# Mutations in a minibinder directed at ribosomal protein bL12

The target was the large ribosomal subunit protein bL12 from Prochlorococcus marinus.

Target sequence: MSKKTDEILDSLKSLSLLEASELVKQIEEAFGVSAAASAGVVMAAPGAGGGASAAGEAAEEKTEFDVILESFDAAAKIKVLKEVRNATGLGLGEAKAMVEAAPKTIKEGASKEDAEALKKAIEAVGGKVTLK

Starting binder sequence: SFYERALRRQQRILLRIFRIMLRIMKRYGIDPKLIEIVEDTIEYVKQGGESNQEDAIDILKDILEEVEGKDEEVYEILAENIEEVLQ

All structures and binding outcomes described here were computed, and none was measured.

1. The first candidate carried tyrosine in place of the binder's Asp62, which lay against the target's Leu92 and formed a salt bridge with its Arg85. The predicted result was an improvement in binding, and this became the working design. Tyr62 touched both residues without the salt bridge, and the binder's Glu66 also lost its bridge to Arg85. An aromatic ring may have covered the leucine and the arginine's aliphatic stem better than a small carboxylate.

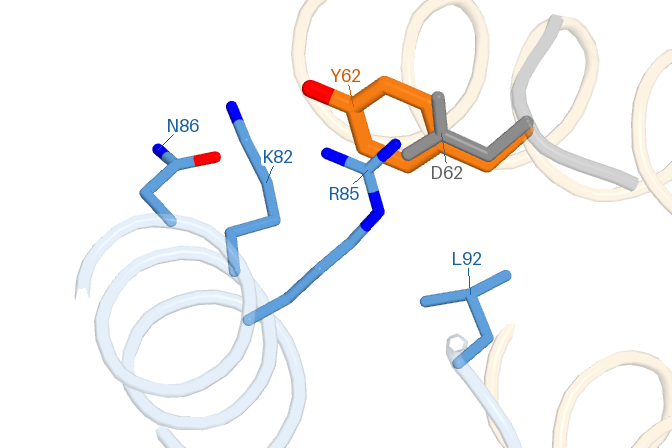
Tyrosine (orange) in place of Asp62 (gray), with the target's Lys82, Arg85, Asn86 and Leu92 in blue. Throughout, dashed lines are the polar contacts of just the one model drawn; the text goes by what most predictions agree on, which may be fewer bonds.

2. This candidate had leucine in place of Lys33, tryptophan in place of Gln47, and glutamate in place of both Ile57 and Tyr75. On the target, the old residues respectively touched Gly93, grazed Ala75, grazed Leu9 and Lys13, and hydrogen-bonded to Thr5. Predicted affinity sank below that of the working design, which was retained. Leu33 kept its contact, Trp47 found no steady partner, and Glu57 met the target's Leu12 and Lys13. Glu75 still bonded to Thr5, but no longer to its backbone. That loss, or a charge beside Leu12, may have been responsible.

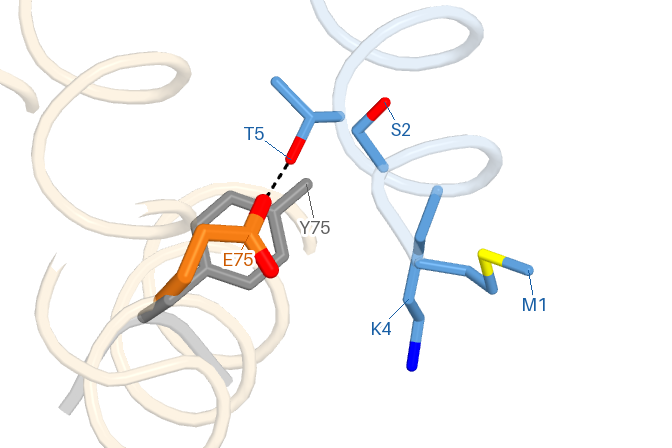
Glutamate in place of Tyr75, with the target's Met1, Ser2, Lys4 and Thr5.

3. Leucine in place of Asp40 was paired with histidine in place of Tyr44. The aspartate had bridged to the target's Lys77 while sitting near its like-charged Glu100, and the tyrosine had touched its Ile78. This binder was predicted to outbind the working design, and both mutations were carried forward. Leu40 rested against the target's Lys77, Ile78 and Lys96, and His44 against its Ile78 and Lys79. Relief of repulsion and broader nonpolar contact were plausible reasons, although neither mutation was tested alone.

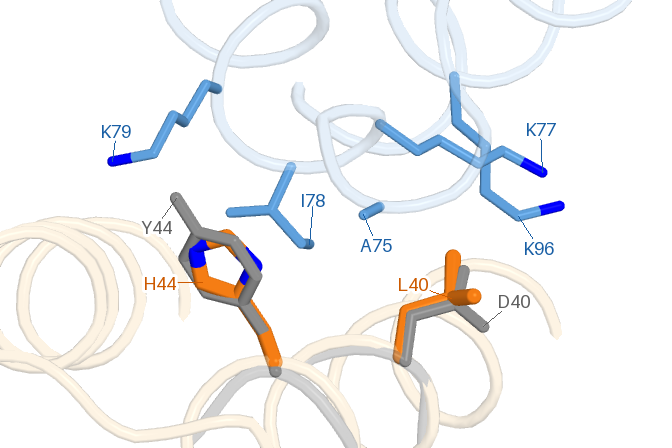
Leucine in place of Asp40 and histidine in place of Tyr44, with the target's Lys77, Ile78, Lys79 and Lys96.

4. The binder next received valine in place of Ala6, isoleucine in place of both Gln10 and His44, and tryptophan in place of Ser51. On the target, the originals respectively brushed Leu17, touched Ser16, lay against Ile78 and Lys79, and hydrogen-bonded to Lys79. The candidate was predicted to bind far worse and was dropped. It could not be placed reliably on the target, so no contacts were available to explain the loss.

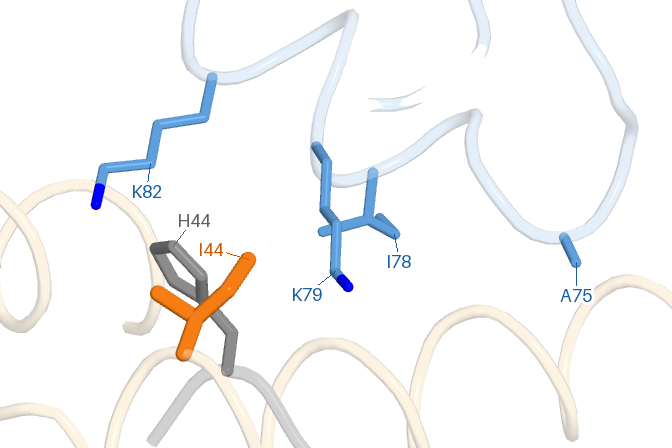
Isoleucine in place of His44, with the target's Ala75, Ile78, Lys79 and Lys82.

5. Phenylalanine was introduced in place of Tyr3, which touched the target's Leu17. The variant was modelled as an about equally effective binder and was not adopted. Phe3 met the target's Leu23 instead, suggesting that the hydroxyl mattered little and that either leucine served the ring.

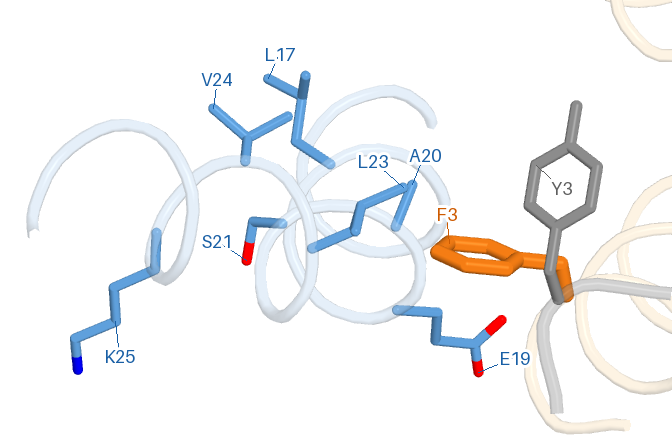
Phenylalanine in place of Tyr3, with target residues including Leu17, Ala20 and Leu23.

6. Glutamine in place of Tyr62 accompanied valine in place of Ala79. The tyrosine had covered the target's Arg85 and Leu92, and the alanine had touched its Lys4. The complex was expected to form far less readily, so the working design stood. Gln62 kept both neighbours and hydrogen-bonded to Arg85, while Val79 added the target's Ile8. However, the binder's Ile37 and Ile59 lost the target's Leu81 and Ile78, respectively. Removing the ring may have loosened this nonpolar patch, although the two mutations were not separated.

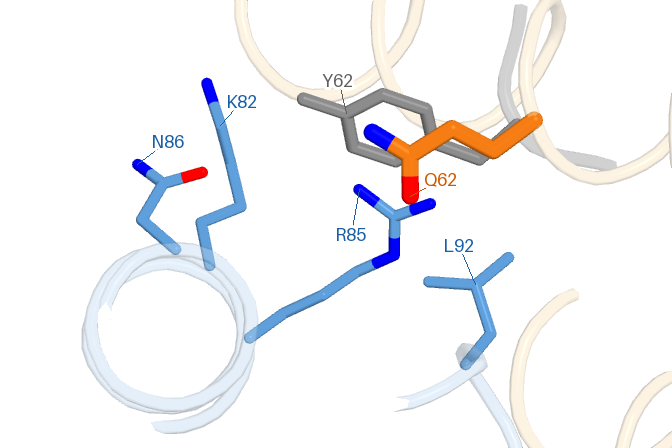
Glutamine in place of Tyr62, with the target's Lys82, Arg85, Asn86 and Leu92.

7. This candidate had isoleucine in place of Val45, which lacked a steady target partner, and glycine in place of Glu68, which touched the target's Ser2. The predicted result was essentially no change in binding, and neither mutation was kept. Neither new residue held a contact, and the binder's Glu76 no longer lay against the target's Lys4. These contacts appeared to contribute little.

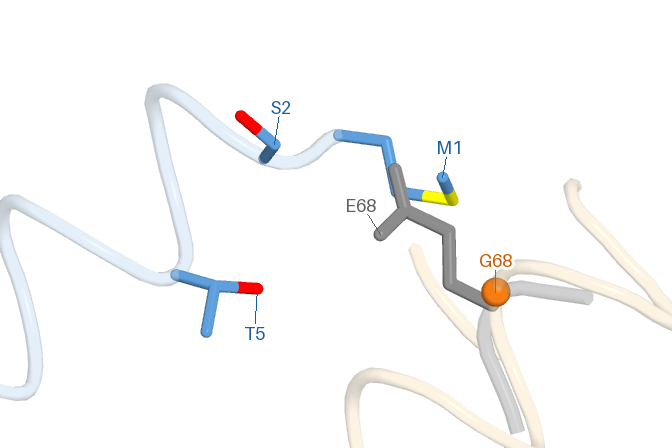
Glycine in place of Glu68, with the target's Met1, Ser2 and Thr5.

8. Leucine was tried in place of Ile63, which only grazed the target's Leu92. Computed affinity stayed about level with that of the working design, which was retained. Leu63 engaged Leu92 more fully, but the binder's Ile37 lost the target's Leu81, so one nonpolar contact may have offset the other.

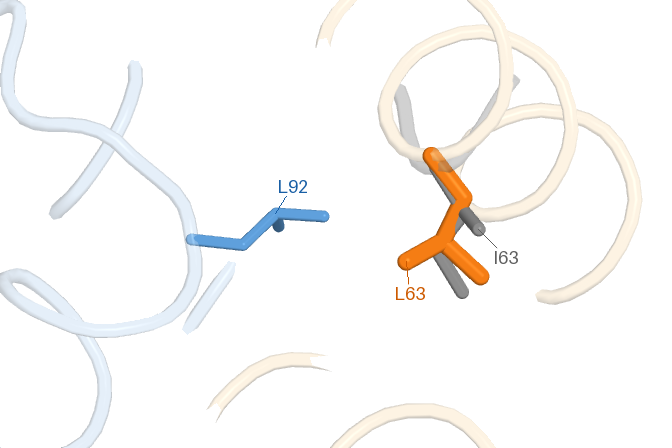
Leucine in place of Ile63, with the target's Leu92.

9. The mutations were leucine in place of Ala6, arginine in place of Lys33, valine in place of Asp58 and serine in place of Glu66. Ala6 had brushed the target's Leu17, and Lys33 had touched its Gly93. Asp58 had bridged to its Lys82, while Glu66 had touched its Gly91 and hydrogen-bonded to its Leu92 backbone. This binder was predicted to underperform the working design greatly and was discarded. No dependable arrangement of the complex emerged, leaving removal of the two acidic contacts as only a possible cause.

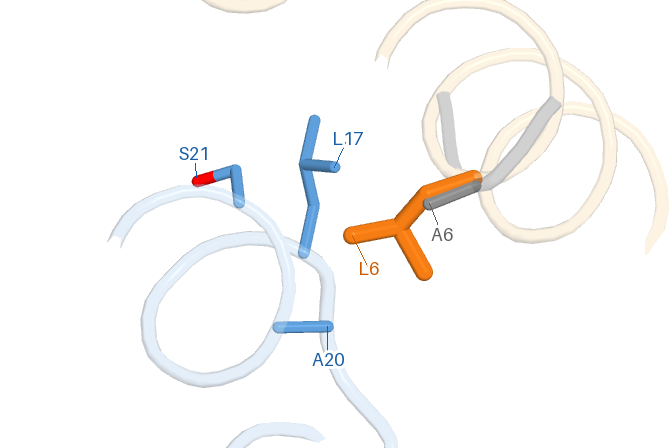
Leucine in place of Ala6, with the variant laid onto the earlier design's pose beside the target's Leu17, Ala20 and Ser21.

10. Arginine was introduced in place of Glu68, a neighbour of the target's Ser2. The candidate was predicted to bind about equally well and was not kept. Arg68 still touched Ser2, the binder's Glu80 gained a salt bridge to the target's Lys4, and the binder's Lys61 lost the target's Met1. With glutamate, glycine and arginine faring alike, position 68 seemed permissive.

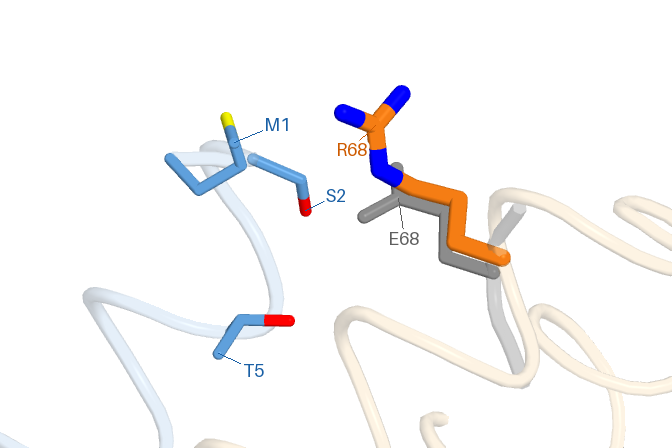
Arginine in place of Glu68, with the target's Met1, Ser2 and Thr5.

11. This candidate carried leucine in place of Phe2, which had no lasting contact with the target. It was modelled as a similarly effective binder, and Phe2 remained. Leu2 only skimmed the target's Glu19, Leu23 and Gln26, probably too lightly to matter.

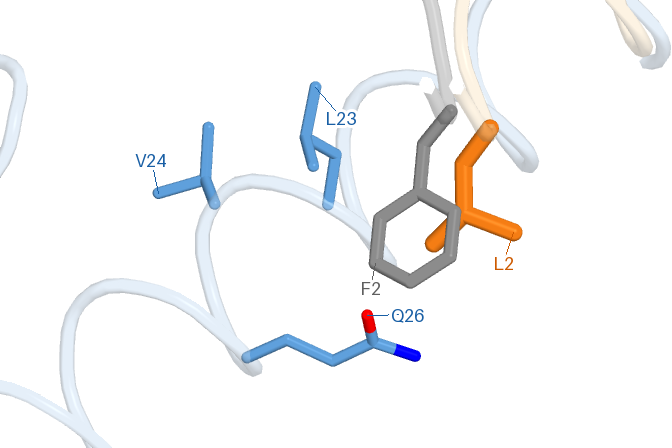
Leucine in place of Phe2, with the target's Leu23, Val24 and Gln26.

12. Glutamate was tried in place of Tyr62, the ring lying against the target's Arg85 and Leu92. The complex was expected to form less readily, and tyrosine was retained. Glu62 touched both residues and formed a salt bridge with Arg85, but the binder's Ile59 lost the target's Ile78. Both acids had now fared worse than tyrosine in single-mutation comparisons, suggesting that this site rewarded a broad ring more than charge pairing.

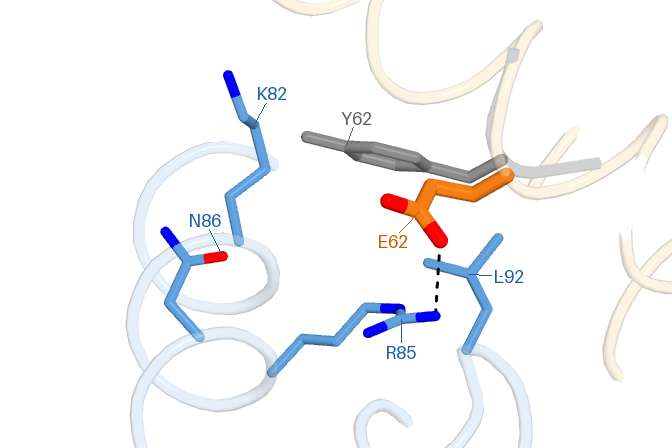
Glutamate in place of Tyr62, with the target's Lys82, Arg85, Asn86 and Leu92.

13. Tyrosine in place of Glu65 was combined with aspartate in place of Tyr75. Glu65 had grazed the target's Met1 and Arg85, while Tyr75 had hydrogen-bonded to its Ser2 and Thr5. The predicted result was weaker binding, and the pair was dropped. Neither new residue held a contact, and the binder shifted, separating its Leu14, Leu40 and Lys61 from the target's Leu12, Lys96 and Met1, respectively. An acid may have been unable to reproduce the reach and bonding of Tyr75, as in candidate 2, although neither candidate isolated that position.

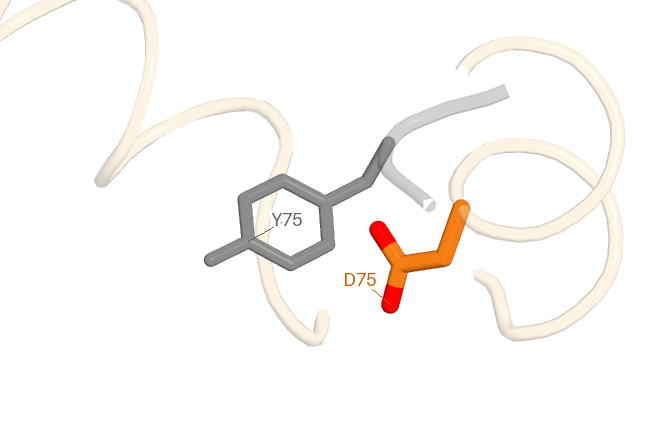
Aspartate in place of Tyr75, with the old binder laid onto the new pose and no target residue close enough to be drawn.

14. The binder received leucine in place of Gln10, glutamine in place of Glu50, and arginine in place of both Ile37 and Glu66. Gln10 had touched the target's Ser16, Glu50 its Leu17, Ile37 its Leu81, Leu92 and Lys96, and Glu66 its Gly91 and Leu92 backbone. Predicted affinity sank far below that of the working design, which stood. No reliable binding geometry was found. Arginine at position 37 would plausibly have been unwelcome among leucines and a lysine, but this remained conjecture.

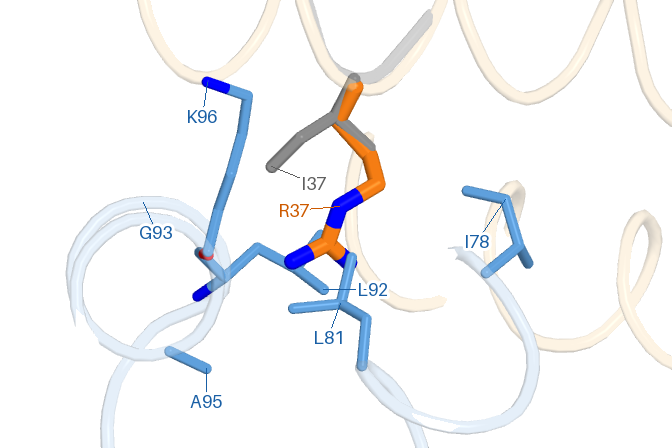
Arginine in place of Ile37, with the variant laid onto the earlier design's pose beside target residues including Leu81, Leu92 and Lys96.

15. This candidate had arginine in place of Gln47, methionine in place of Glu65, valine in place of Ala79 and phenylalanine in place of Glu83. Gln47 had brushed the target's Ala75, and Glu65 its Met1 and Arg85. Ala79 had touched its Lys4, and Glu83 its Ile8, close to its like-charged Glu7. This binder was predicted to outbind the working design, and all four mutations were carried forward. Arg47 hydrogen-bonded to the Ala75 backbone, while Met65 had no steady partner. Val79 and Phe83 both lay against Lys4 and Ile8, Phe83 also met Glu7, and the binder's Gln10 bonded to the target's Leu12 backbone. Exchanging repulsion for nonpolar contact may have helped, although no single mutation could be credited. The tolerance of Val79 here pointed to Gln62 as the likelier liability in candidate 6.

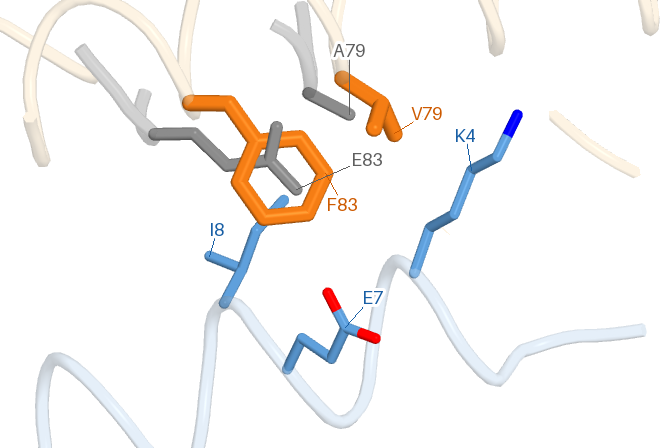
Phenylalanine in place of Glu83 and valine in place of Ala79, with the target's Lys4, Glu7 and Ile8.

16. The mutations were methionine in place of Tyr3, glutamate in place of Asp55, and valine in place of both Ile13 and Ile57. Tyr3 had grazed the target's Leu23, and Asp55 had bridged to its Lys79 and Lys82. Ile13 had touched its Leu15, and Ile57 its Leu12 and Lys13. The candidate was predicted to bind far worse and was discarded. Met3 brushed the target's Ala20, and Val13 kept Leu15, which the binder's Arg9 now also met. Glu55 touched both its lysine partners but bridged only to Lys82, and Val57 lost Leu12. Altered side-chain length may therefore have been costly even where the chemistry was conserved.

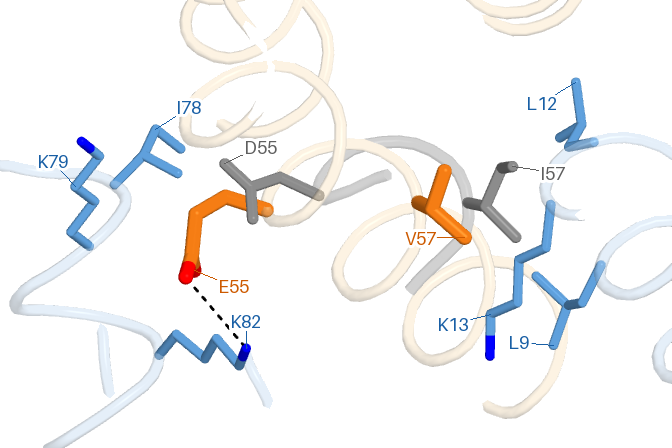
Glutamate in place of Asp55 and valine in place of Ile57, with target residues including Leu12, Lys13, Lys79 and Lys82.

17. Threonine in place of Leu7 accompanied lysine in place of Glu36. The leucine had no steady target contact, whereas the glutamate had formed a salt bridge with the target's Lys96. The variant was modelled as a far weaker binder and was dropped. Its position on the target was uncertain. Lys36 might have repelled Lys96, or threonine might have destabilized the binder's first helix.

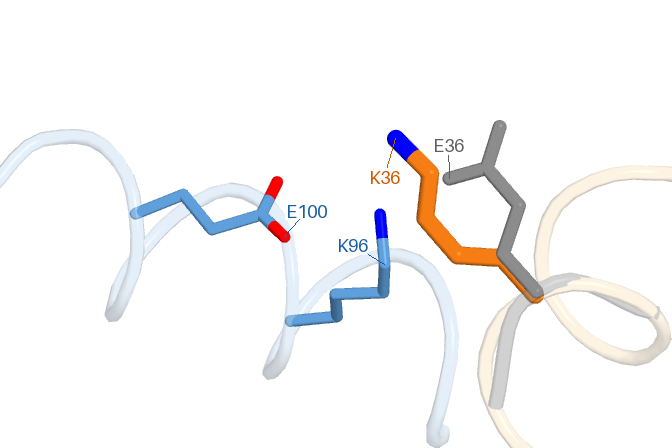
Lysine in place of Glu36, with the variant laid onto the earlier design's pose beside the target's Lys96 and Glu100.

18. Tyrosine was introduced in place of Phe2, which made no persistent target contact. The complex was expected to form about as readily, and the working design was retained. Tyr2 likewise found no steady partner, consistent with a position outside the main interface.

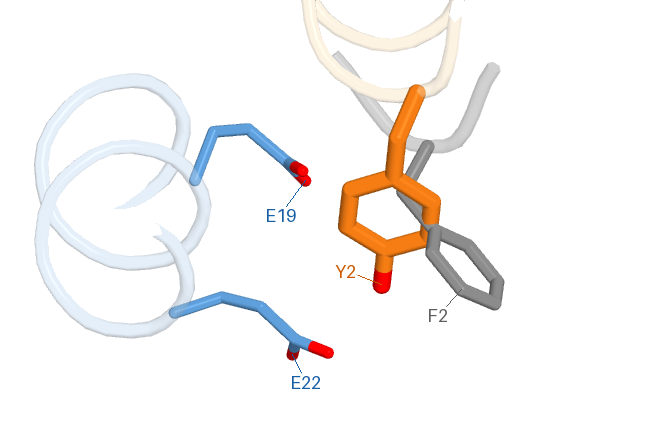
Tyrosine in place of Phe2, with the target's Glu19 and Glu22.

The best design overall was candidate 15, which differed from the start by Leu40, His44, Arg47, Tyr62, Met65, Val79 and Phe83. It was predicted to bind far better than the starting binder, with a confidently modelled interface.

Final binder sequence: SFYERALRRQQRILLRIFRIMLRIMKRYGIDPKLIEIVELTIEHVKRGGESNQEDAIDILKYILMEVEGKDEEVYEILVENIFEVLQ

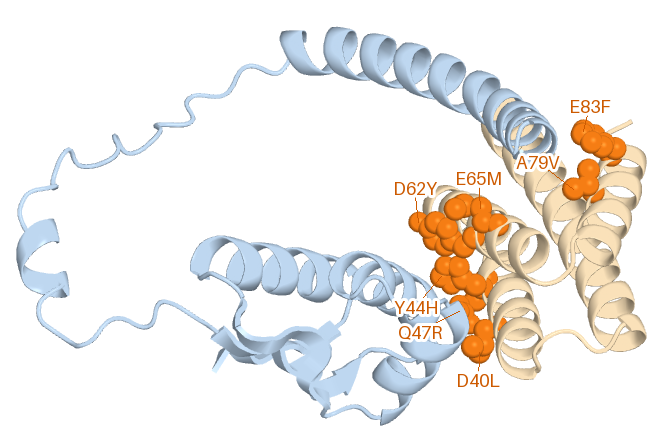
The whole final complex, with the target in pale blue, the binder in pale orange and the side chains that differ from the start as orange spheres.

The predictions favored nonpolar cover over two regions of the target. Around the target's Ile8, Leu12 and Leu15, this came from the binder's Ile13, Leu14, Ile17, Ile57, Val79, Ile82, Phe83 and Leu86. Around the target's Ile78, Leu81 and Leu92, it came from the binder's Leu34, Ile37, Leu40 and Ile59, together with the rings of His44 and Tyr62. Only tyrosine at position 62 was isolated as a gain, and the other preferences rested on grouped mutations or modelled contacts.

The favored design also kept acids facing the target's lysines, with the binder's Glu36 opposite Lys96, Asp55 opposite Lys79 and Lys82, and Asp58 opposite Lys82. Its Gln10, Arg47, Glu66 and Tyr75 supplied hydrogen bonds to the target's backbone, while the substitutions tried alone at binder positions 2, 3, 63 and 68 made little difference. The predictions argued against acids at binder position 62. More tentatively, they disfavored glutamine there, acids at 40, 75 and 83, positive charge at 36 or 37, a longer acid at 55, and a shorter or charged side chain at 57.